A minibinder against the flavin prenyltransferase UbiX

The surface that the binder covered on UbiX, a flavin prenyltransferase from Saccharolobus solfataricus, ran from a proline-containing loop along the face of a helix, across a strand, and on to a second helix and several loops bearing aromatic residues. It offered nonpolar side chains, exposed backbone and a scattering of charges. All structures and outcomes described here were predicted by computation, and none was checked by experiment.

Target sequence: MVKEAGTKNRREKTKRIIIGISGASGTIYGIRTVQFLNELGYEIHIIISKSAEKVAQKELGINLINELKKYSSYIYNQSQIEASPSSSSFSITSKGMIIIPCSIKTLAEIANGIGSNLLSRTALNFIRTNKRLVLVIRETPLGAIELENALKLARLGVYIMPASPAFYILPKNIDDMINFIVGKALDLLGIKHDIYKRWKG

Starting binder sequence: DDEVEVLAPGVQRRRVLGQDVLVKRYDRPDDPDNVIVDLWPLDAEDPGDENAAPIIVRVPKRNLEAELRRALRIYVELYLAQKALRRRRAR

Predicted structure:
Amino acid sequence: MVKEAGTKNRREKTKRIIIGISGASGTIYGIRTVQFLNELGYEIHIIISKSAEKVAQKELGINLINELKKYSSYIYNQSQIEASPSSSSFSITSKGMIIIPCSIKTLAEIANGIGSNLLSRTALNFIRTNKRLVLVIRETPLGAIELENALKLARLGVYIMPASPAFYILPKNIDDMINFIVGKALDLLGIKHDIYKRWKG
Amino acid sequence: DDEVEVLAPGVQRRRVLGQDVLVKRYDRPDDPDNVIVDLWPLDAEDPGDENAAPIIVRVPKRNLEAELRRALRIYVELYLAQKALRRRRAR
């Protein structure tokens, strides 16, 4: 059972970041994002889908909630639609939101204004309050429907990002590839870091 | 606009809304009604920009040229919208 997030107010409101983890392949990207943000001292609120728990068990052999508890006490199941991230004042006082990985289901819900769970409702609030929202799409191939949903959100100011590393990083292992994807998502929120080698051009 | 240059079998350069896009085609035996294409933006100003990463798109074979043109326009519009967003962020 997903543990209710405790009340923890260790830092300024502008240091709050919301991380969504949905049921696409690549749950490790979500975990690594939380790890890095914790190292940087951010107040992290994590919204997970039930399918993300299943994917983490299948891909990594882990209990997703237990792993995330190491880095944040603010963990929500997407069914907790009345939890604090659901309010628009929460998005106004937050730095931004990243959904990583973002499933095509979640993409479609947001693109069509369907806020029927905590994850999609919170994302819609970031759009409505003109705060940064980053969607990291891990599913391929994409059809015209998915591209149109992505375009609609891009025109509303949402950052759409594929989970594809650039060749110039010359990854030595899978961790280098993960760090590149996570680091680029953090870049889009304006977070300073040096977790991947930047292009010198 | 909408120029097509064949570079090799299954590989084209297409100009769409002022952007050059590489289109690399794959046919998969287990998906005979569709073509899989890699779309790659050739004019990316910063090769380290995640917006310059290729995407993989599924295009129906029925009416293939029309469907590919549709997907390419959506892709380039998405690319340009993301580029504009990044410019606003830089301010």
């Amino acid at each position: 059972m997903v543990k209710e997030a405790g009340t923890k107010n260790r830092r300024e409101k502008t240091k709050r970041i919301i991380i969504g983890i949905s049921g696409a392949s690549g749950t490790i990207y979500g975990i690594r994002t939380v790890q890095f943000l914790n190292e940087l001292g951010y107040e992290i609120h994590i919204i997970i889908s039930k399918s993300a728990e299943k994917v983490a068990q299948k891909e990594l052999g882990i209990n997703l909630i237990n792993e995330l508890k190491k880095y944040s006490s603010y963990i929500y199941n997407q069914s907790q639609i009345e939890a604090s991230p659901s309010s628009s004042s929460f998005s106004i006082t937050s730095k931004g939101m990243i959904i990583i990985p973002c499933s095509i289901k979640t993409l479609a819900e947001i693109a069509n204004g369907i806020g029927s769970n905590l994850l999609s409702r919170t994302a819609l609030n970031f759009i409505r309050t003109n705060k940064r929202l980053v969607l990291v799409i891990r599913e391929t191939p994409l059809g015209a429907i998915e591209l149109e949903n992505a375009l609609k959100l891009a025109r509303l100011g949402v950052y759409i990002m594929p989970a594809s590393p650039a060749f110039y990083i010359l990854p030595k292992n899978i961790d280098d590839m993960i760090n590149f994807i996570v680091g680029k998502a953090l870049d889009l929120l304006g977070i300073k870091h040096d977790i991947y080698k930047r292009w010198k051009g | 606009d909408d120029e097509v240059e064949v570079l090799a079998p299954g590989v084209q350069r297409r100009r769409v809304l002022g952007q050059d896009v590489l289109v690399k085609r794959y046919d998969r035996p287990d998906d005979p009604d569709n073509v899989i294409v890699d779309l790659w933006p050739l004019d990316a100003e910063d090769p380290g920009d995640e917006n310059a990463a290729p995407i993989i798109v599924r295009v129906p074979k029925r009416n293939l040229e029309a469907e590919l043109r549709r997907a390419l326009r959506i892709y380039v519009e998405l690319y340009l919208a993301q580029k504009a967003l990044r410019r606003r962020r830089a301010r």

The binder had 91 residues, and every residue named with a higher number belonged to the target. The binder's helix, from Arg70 to Arg89, lay across target residues Leu147 to Ile160. Its fifth strand made backbone hydrogen bonds with Leu142, and the preceding loop reached toward Lys184 and Trp199. Each candidate was made from, and compared with, the best design so far, called the reference.

The first candidate carried A53L/L85Q. In the binder's loop, Ala53 had only grazed Pro162 and Ser164, while Leu85 in the helix had rested on Gly157, Val158 and Tyr159. The pair was predicted to be severely damaging and was dropped. Leu53 met Pro162, and Gln85 hydrogen-bonded to the Gly157 backbone but lost Val158. A polar amide was probably a poor substitute for leucine there, although the loop also lost contacts with Trp199 and Lys184.

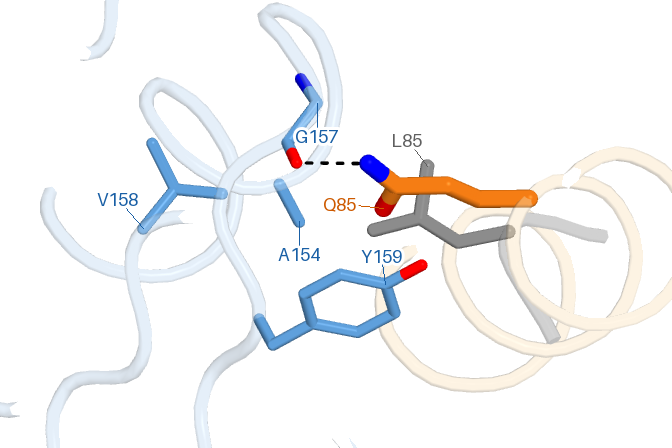
L85Q is shown with the old side chain in gray, the new one in orange, and target residues Ala154, Gly157, Val158 and Tyr159 in blue. Here and below, any dashes link polar atoms that lie close in one sampled model; the discussion ignores those that don't recur across predictions.

In I56T/A81V, the mutations replaced a strand isoleucine lying against Thr140 and Pro141 and a helix alanine facing Ala154. This candidate was predicted to be advantageous and became the reference. Thr56 kept Pro141 and the backbone bond to Leu142, while Val81 reached Arg155 as well as Ala154. The valine may have filled the space between the helices better, but neither mutation was tried alone.

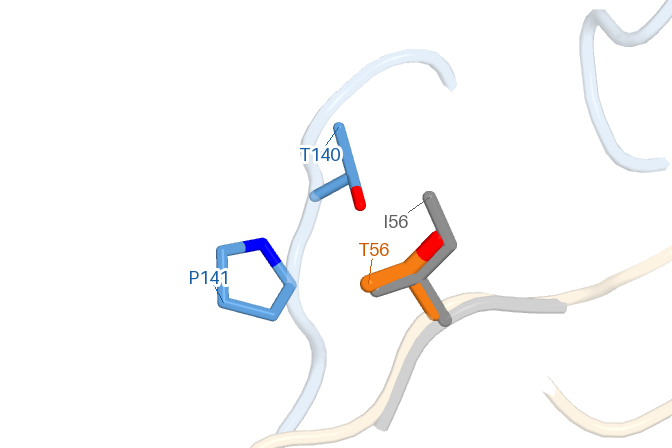
I56T is shown beside target residues Thr140 and Pro141.

Next came D49G/V57L. Asp49 in the loop had no lasting partner on the target, and Val57 in the strand had touched Leu147. Both together were predicted to be tolerated, leaving the reference unchanged. Leu57 added Leu142 and Gly49 brushed Ala166, but contacts elsewhere were both gained and lost, perhaps in balance.

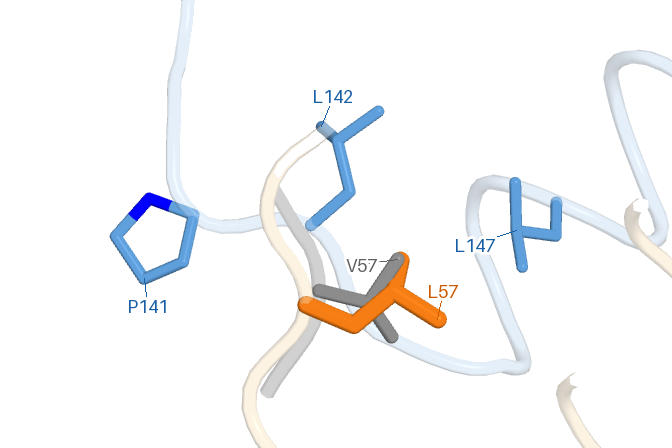
V57L is shown with target residues Pro141, Leu142 and Leu147.

T56V/R86V altered the threonine beside Pro141 and a helix arginine that had contacted Tyr159 and Leu188 and hydrogen-bonded to the Ile160 backbone. The prediction was that this was damaging, and the reference stood. Val56 regained Thr140, whereas Val86 retained only Tyr159. The arginine's reach may have been missed, or a nonpolar residue may have suited position 56 less well than threonine.

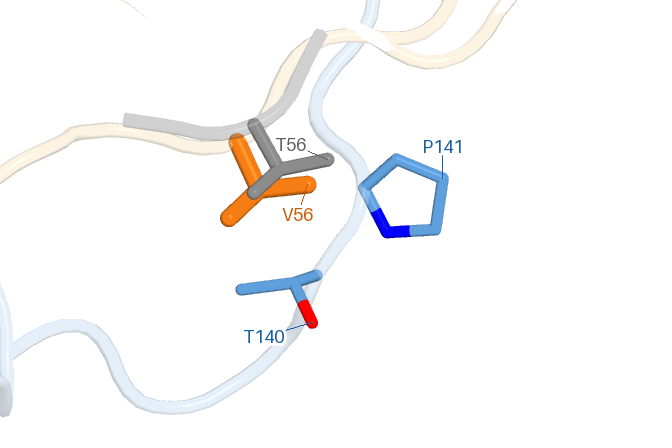
T56V is shown next to target residues Thr140 and Pro141.

P47D/V57L combined the leucine substitution beside Leu147 with replacement of the loop proline that had leaned on Trp199. Predicted to be damaging, the candidate was set aside. Leu57 again spanned Leu142 and Leu147, but Asp47 found no stable partner. Since V57L had been tolerated earlier, the aspartate was the likelier cause.

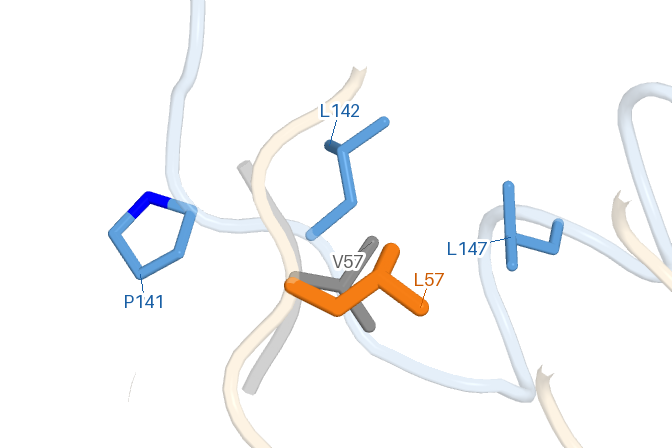
V57L is shown among target residues Pro141, Leu142 and Leu147.

The same proline was exchanged in P47E/I74L, along with a helix isoleucine that had touched Leu147, Glu148 and Leu151. These mutations were predicted to be tolerated, with no net gain, and were not kept. Glu47 lay against Phe167, and Leu74 traded Leu151 for Ala144. Proline thus appeared dispensable at position 47, where the longer acid may have compensated by reaching an aromatic ring.

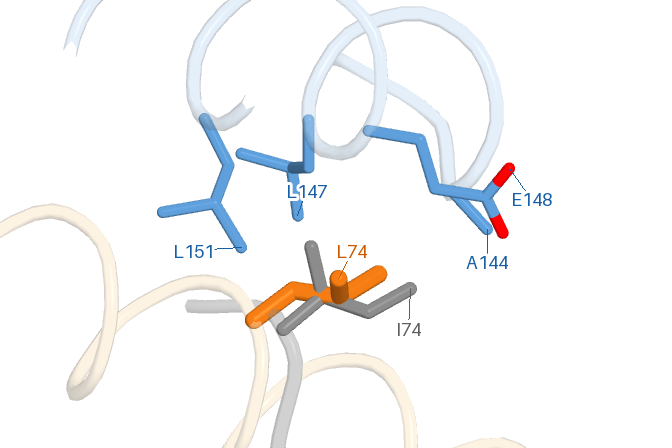
I74L is shown with target residues Ala144, Leu147, Glu148 and Leu151.

D49G/A71M changed the unengaged loop aspartate and a helix alanine that had scarcely reached Leu147. The result was predicted to be slightly advantageous, and both mutations were carried forward. Met71 extended over Gly143, Ala144 and Leu147, Gly49 skimmed Ala166, and the neighbouring Glu50 gained a hydrogen bond to Tyr168. The flexible methionine plausibly covered more nonpolar surface, though a contribution from the glycine could not be excluded.

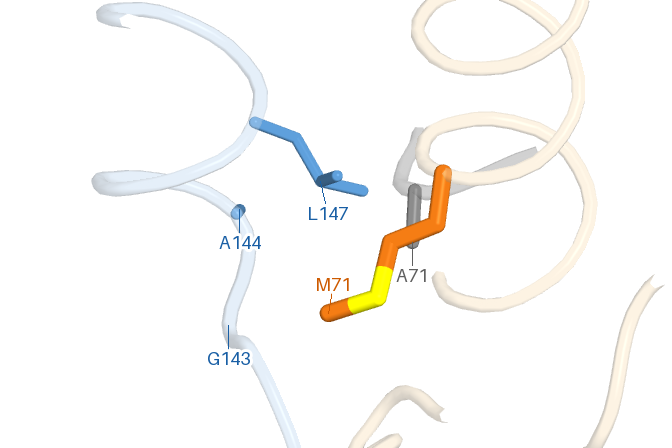
A71M is shown beside target residues Gly143, Ala144 and Leu147.

In W40I/A53L, the residues replaced were a tryptophan of the fourth strand that had contacted Phe167 and the loop alanine, by then against Ser164. This combination was predicted to be advantageous and took over as the reference. Ile40 kept Phe167 and Leu53 settled on Pro162. Nearby, Gly48 formed a backbone hydrogen bond with Phe167, Ala52 touched the same residue, and Pro54 met Pro162. The two mutations seemed to seat the loop more closely. The result also pointed to L85Q as the likelier liability in the first candidate.

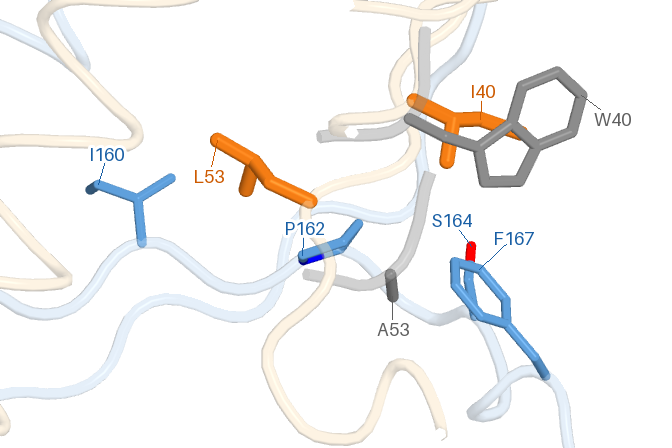
A53L and W40I are shown with target residues Ile160, Pro162, Ser164 and Phe167.

I55V/L78F shortened a strand residue touching Leu147 and enlarged a helix residue set among Ala150, Leu151 and Ile160. The exchange was predicted to be tolerated but did not displace the reference. Phe78 added Ala154, while Val55 fell out of steady contact. There appeared to be room for a ring at position 78, with any benefit possibly offset at position 55.

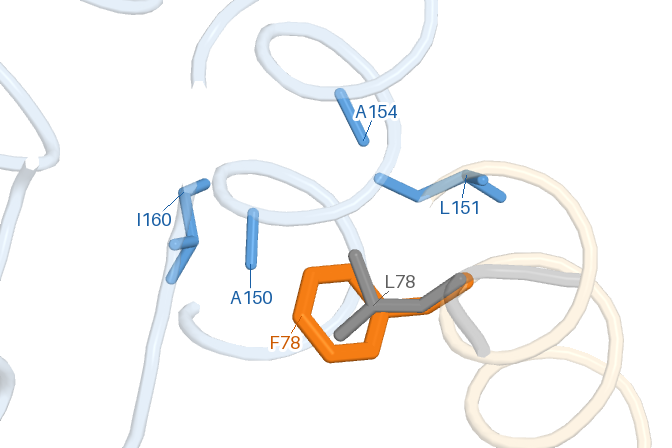
L78F is shown among target residues Ala150, Leu151, Ala154 and Ile160.

G48F/N51W put aromatic side chains in the loop, where Gly48 had bonded to the Phe167 backbone and Asn51 to Lys184. They were predicted to be tolerated, a neutral result that left the reference in place. Phe48 lay on Trp199 and Lys200, and Trp51 on Lys184 and Leu188. The added surface may have just repaid the lost hydrogen bonds, including that from Glu50 to Tyr168.

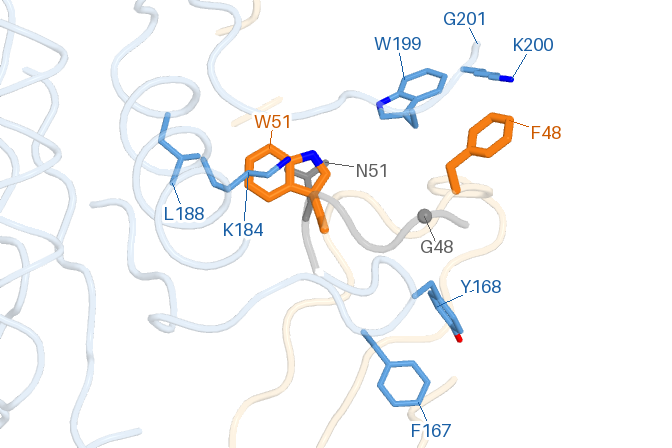
G48F and N51W are shown with target residues including Phe167, Lys184, Leu188, Trp199 and Lys200.

Before V57L/M71S, the valine had contacted Leu142 and Leu147, and the methionine Ala144 and Leu147. The candidate was predicted to be tolerated, roughly equalling the reference, and was not adopted. Leu57 kept the same partners, whereas Ser71 made only glancing contact. Either the larger leucine compensated, or the methionine's contribution had been small.

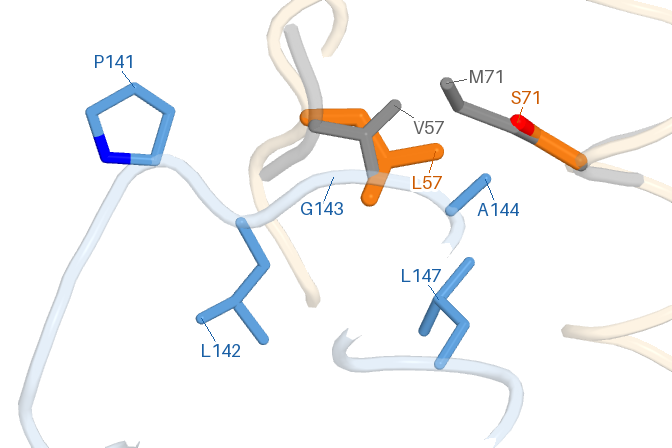
V57L and M71S are shown with target residues Pro141 to Ala144 and Leu147.

Q82Y/R86L changed adjacent turns of the binder's helix. Gln82 had touched Ala154 and Ile160 and hydrogen-bonded to the latter's backbone, while Arg86 had rested against Leu188. The mutations were predicted to be damaging and were discarded. Tyr82 touched Ile160 without the hydrogen bond, and Leu86 hardly reached Lys184 or Leu188. Loss of an amide matched to exposed backbone was a reasonable explanation, though the arginine's removal may have shared in it.

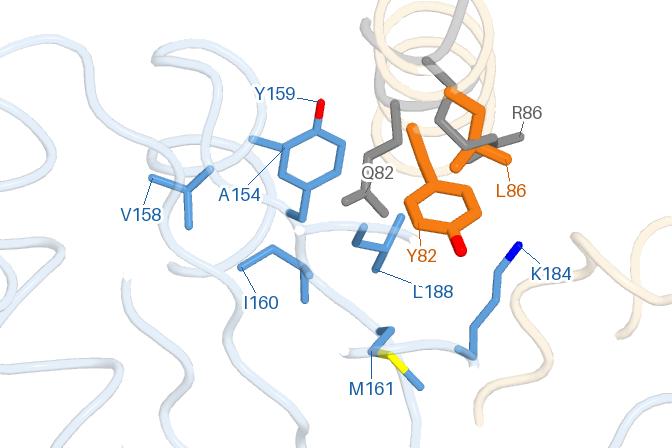
Q82Y and R86L are shown with target residues including Ala154, Ile160, Lys184 and Leu188.

I36W/R86H replaced an isoleucine of the fourth strand at the fringe of Pro141, and again the arginine beside Leu188. Predicted to be tolerated, with no clear change, it left the reference as it was. Trp36 made fuller contact with Pro141, which Thr56 lost, and His86 turned to Tyr159. Arginine was therefore apparently not essential at position 86, at least alongside the tryptophan.

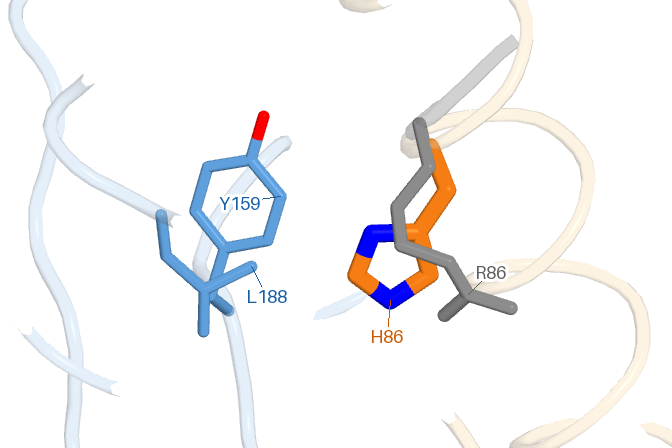
R86H is shown with target residues Tyr159 and Leu188.

V57Q/Q82F substituted the valine lying on Leu142 and Leu147 and the glutamine bonded to Ile160. This was predicted to be severely damaging, and the reference was retained. The binder could not be placed reliably on the target, so no new contacts could be assigned. On chemical grounds, a polar group between leucines and a ring unable to replace the glutamine's hydrogen bond could each have contributed.

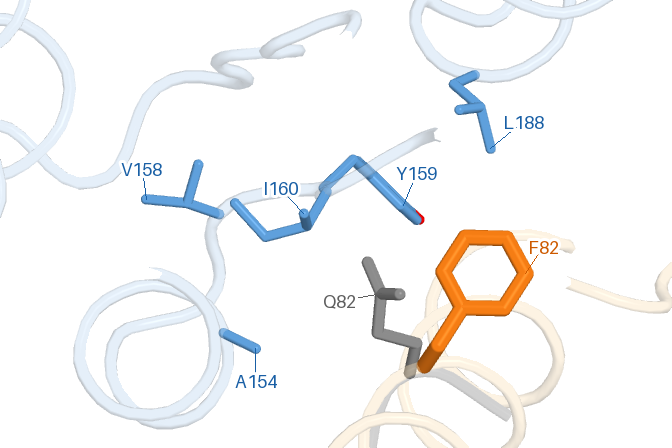
Q82F is shown with target residues Ala154, Val158, Tyr159, Ile160 and Leu188.

E50D/L85A shortened two side chains. Glu50 had lain against Tyr168 and Trp199, hydrogen-bonding to the tyrosine and to the tryptophan's backbone, and Leu85 had covered Gly157 and Tyr159. The pair was predicted to be slightly damaging and was not kept. Asp50 switched to a salt bridge with Lys184, the Gly48 bond to Phe167 disappeared, and Ala85 only brushed Tyr159. The new charge pair may have partly offset the shifted loop and thinner packing.

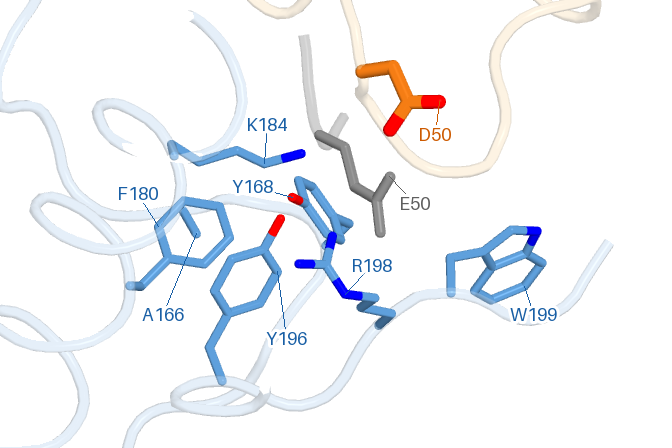
E50D is shown with target residues including Tyr168, Lys184 and Trp199.

The best design overall was the eighth candidate, which carried W40I/D49G/A53L/I56T/A71M/A81V. Relative to the start, these mutations were together predicted to be highly advantageous, and the interface was modelled with confidence.

Final binder sequence: DDEVEVLAPGVQRRRVLGQDVLVKRYDRPDDPDNVIVDLIPLDAEDPGGENALPITVRVPKRNLEAELRRMLRIYVELYLVQKALRRRRAR

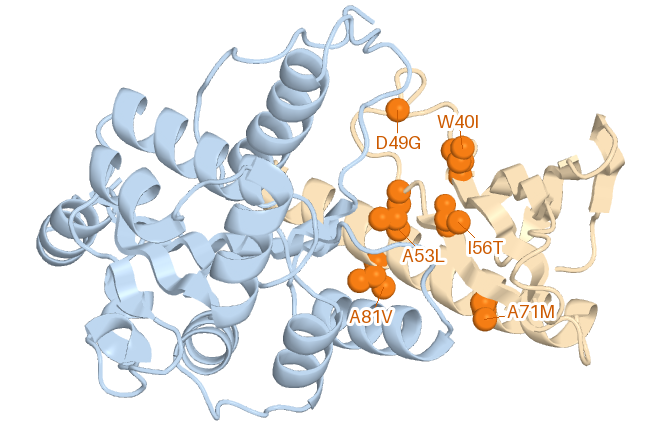
The final complex is shown with the target in pale blue, the binder in pale orange, and side chains differing from the start as orange spheres.

The predictions favored a binder helix that presented nonpolar side chains at positions 74, 78, 81 and 85 to the target between Leu147 and Ile160. Glutamine at 82 bonded to the Ile160 backbone, and Arg70 and Glu77, never varied, paired with Glu148 and Arg155. In the strand, the favored arrangement had backbone bonds from Thr56 and Arg58 to Leu142, with valine or leucine at 57. Around Pro162, Phe167 and Tyr168, it had Ile40 together with Leu53, and a glutamate at 50.

Positions 36, 48, 51, 55 and 71 appeared more permissive. Although the paired mutations left individual blame uncertain, the predictions argued against aromatic residues at 82, glutamine at 57 or 85, aspartate at 47, valine or leucine at 86, and shortening the side chains at 50 and 85 together.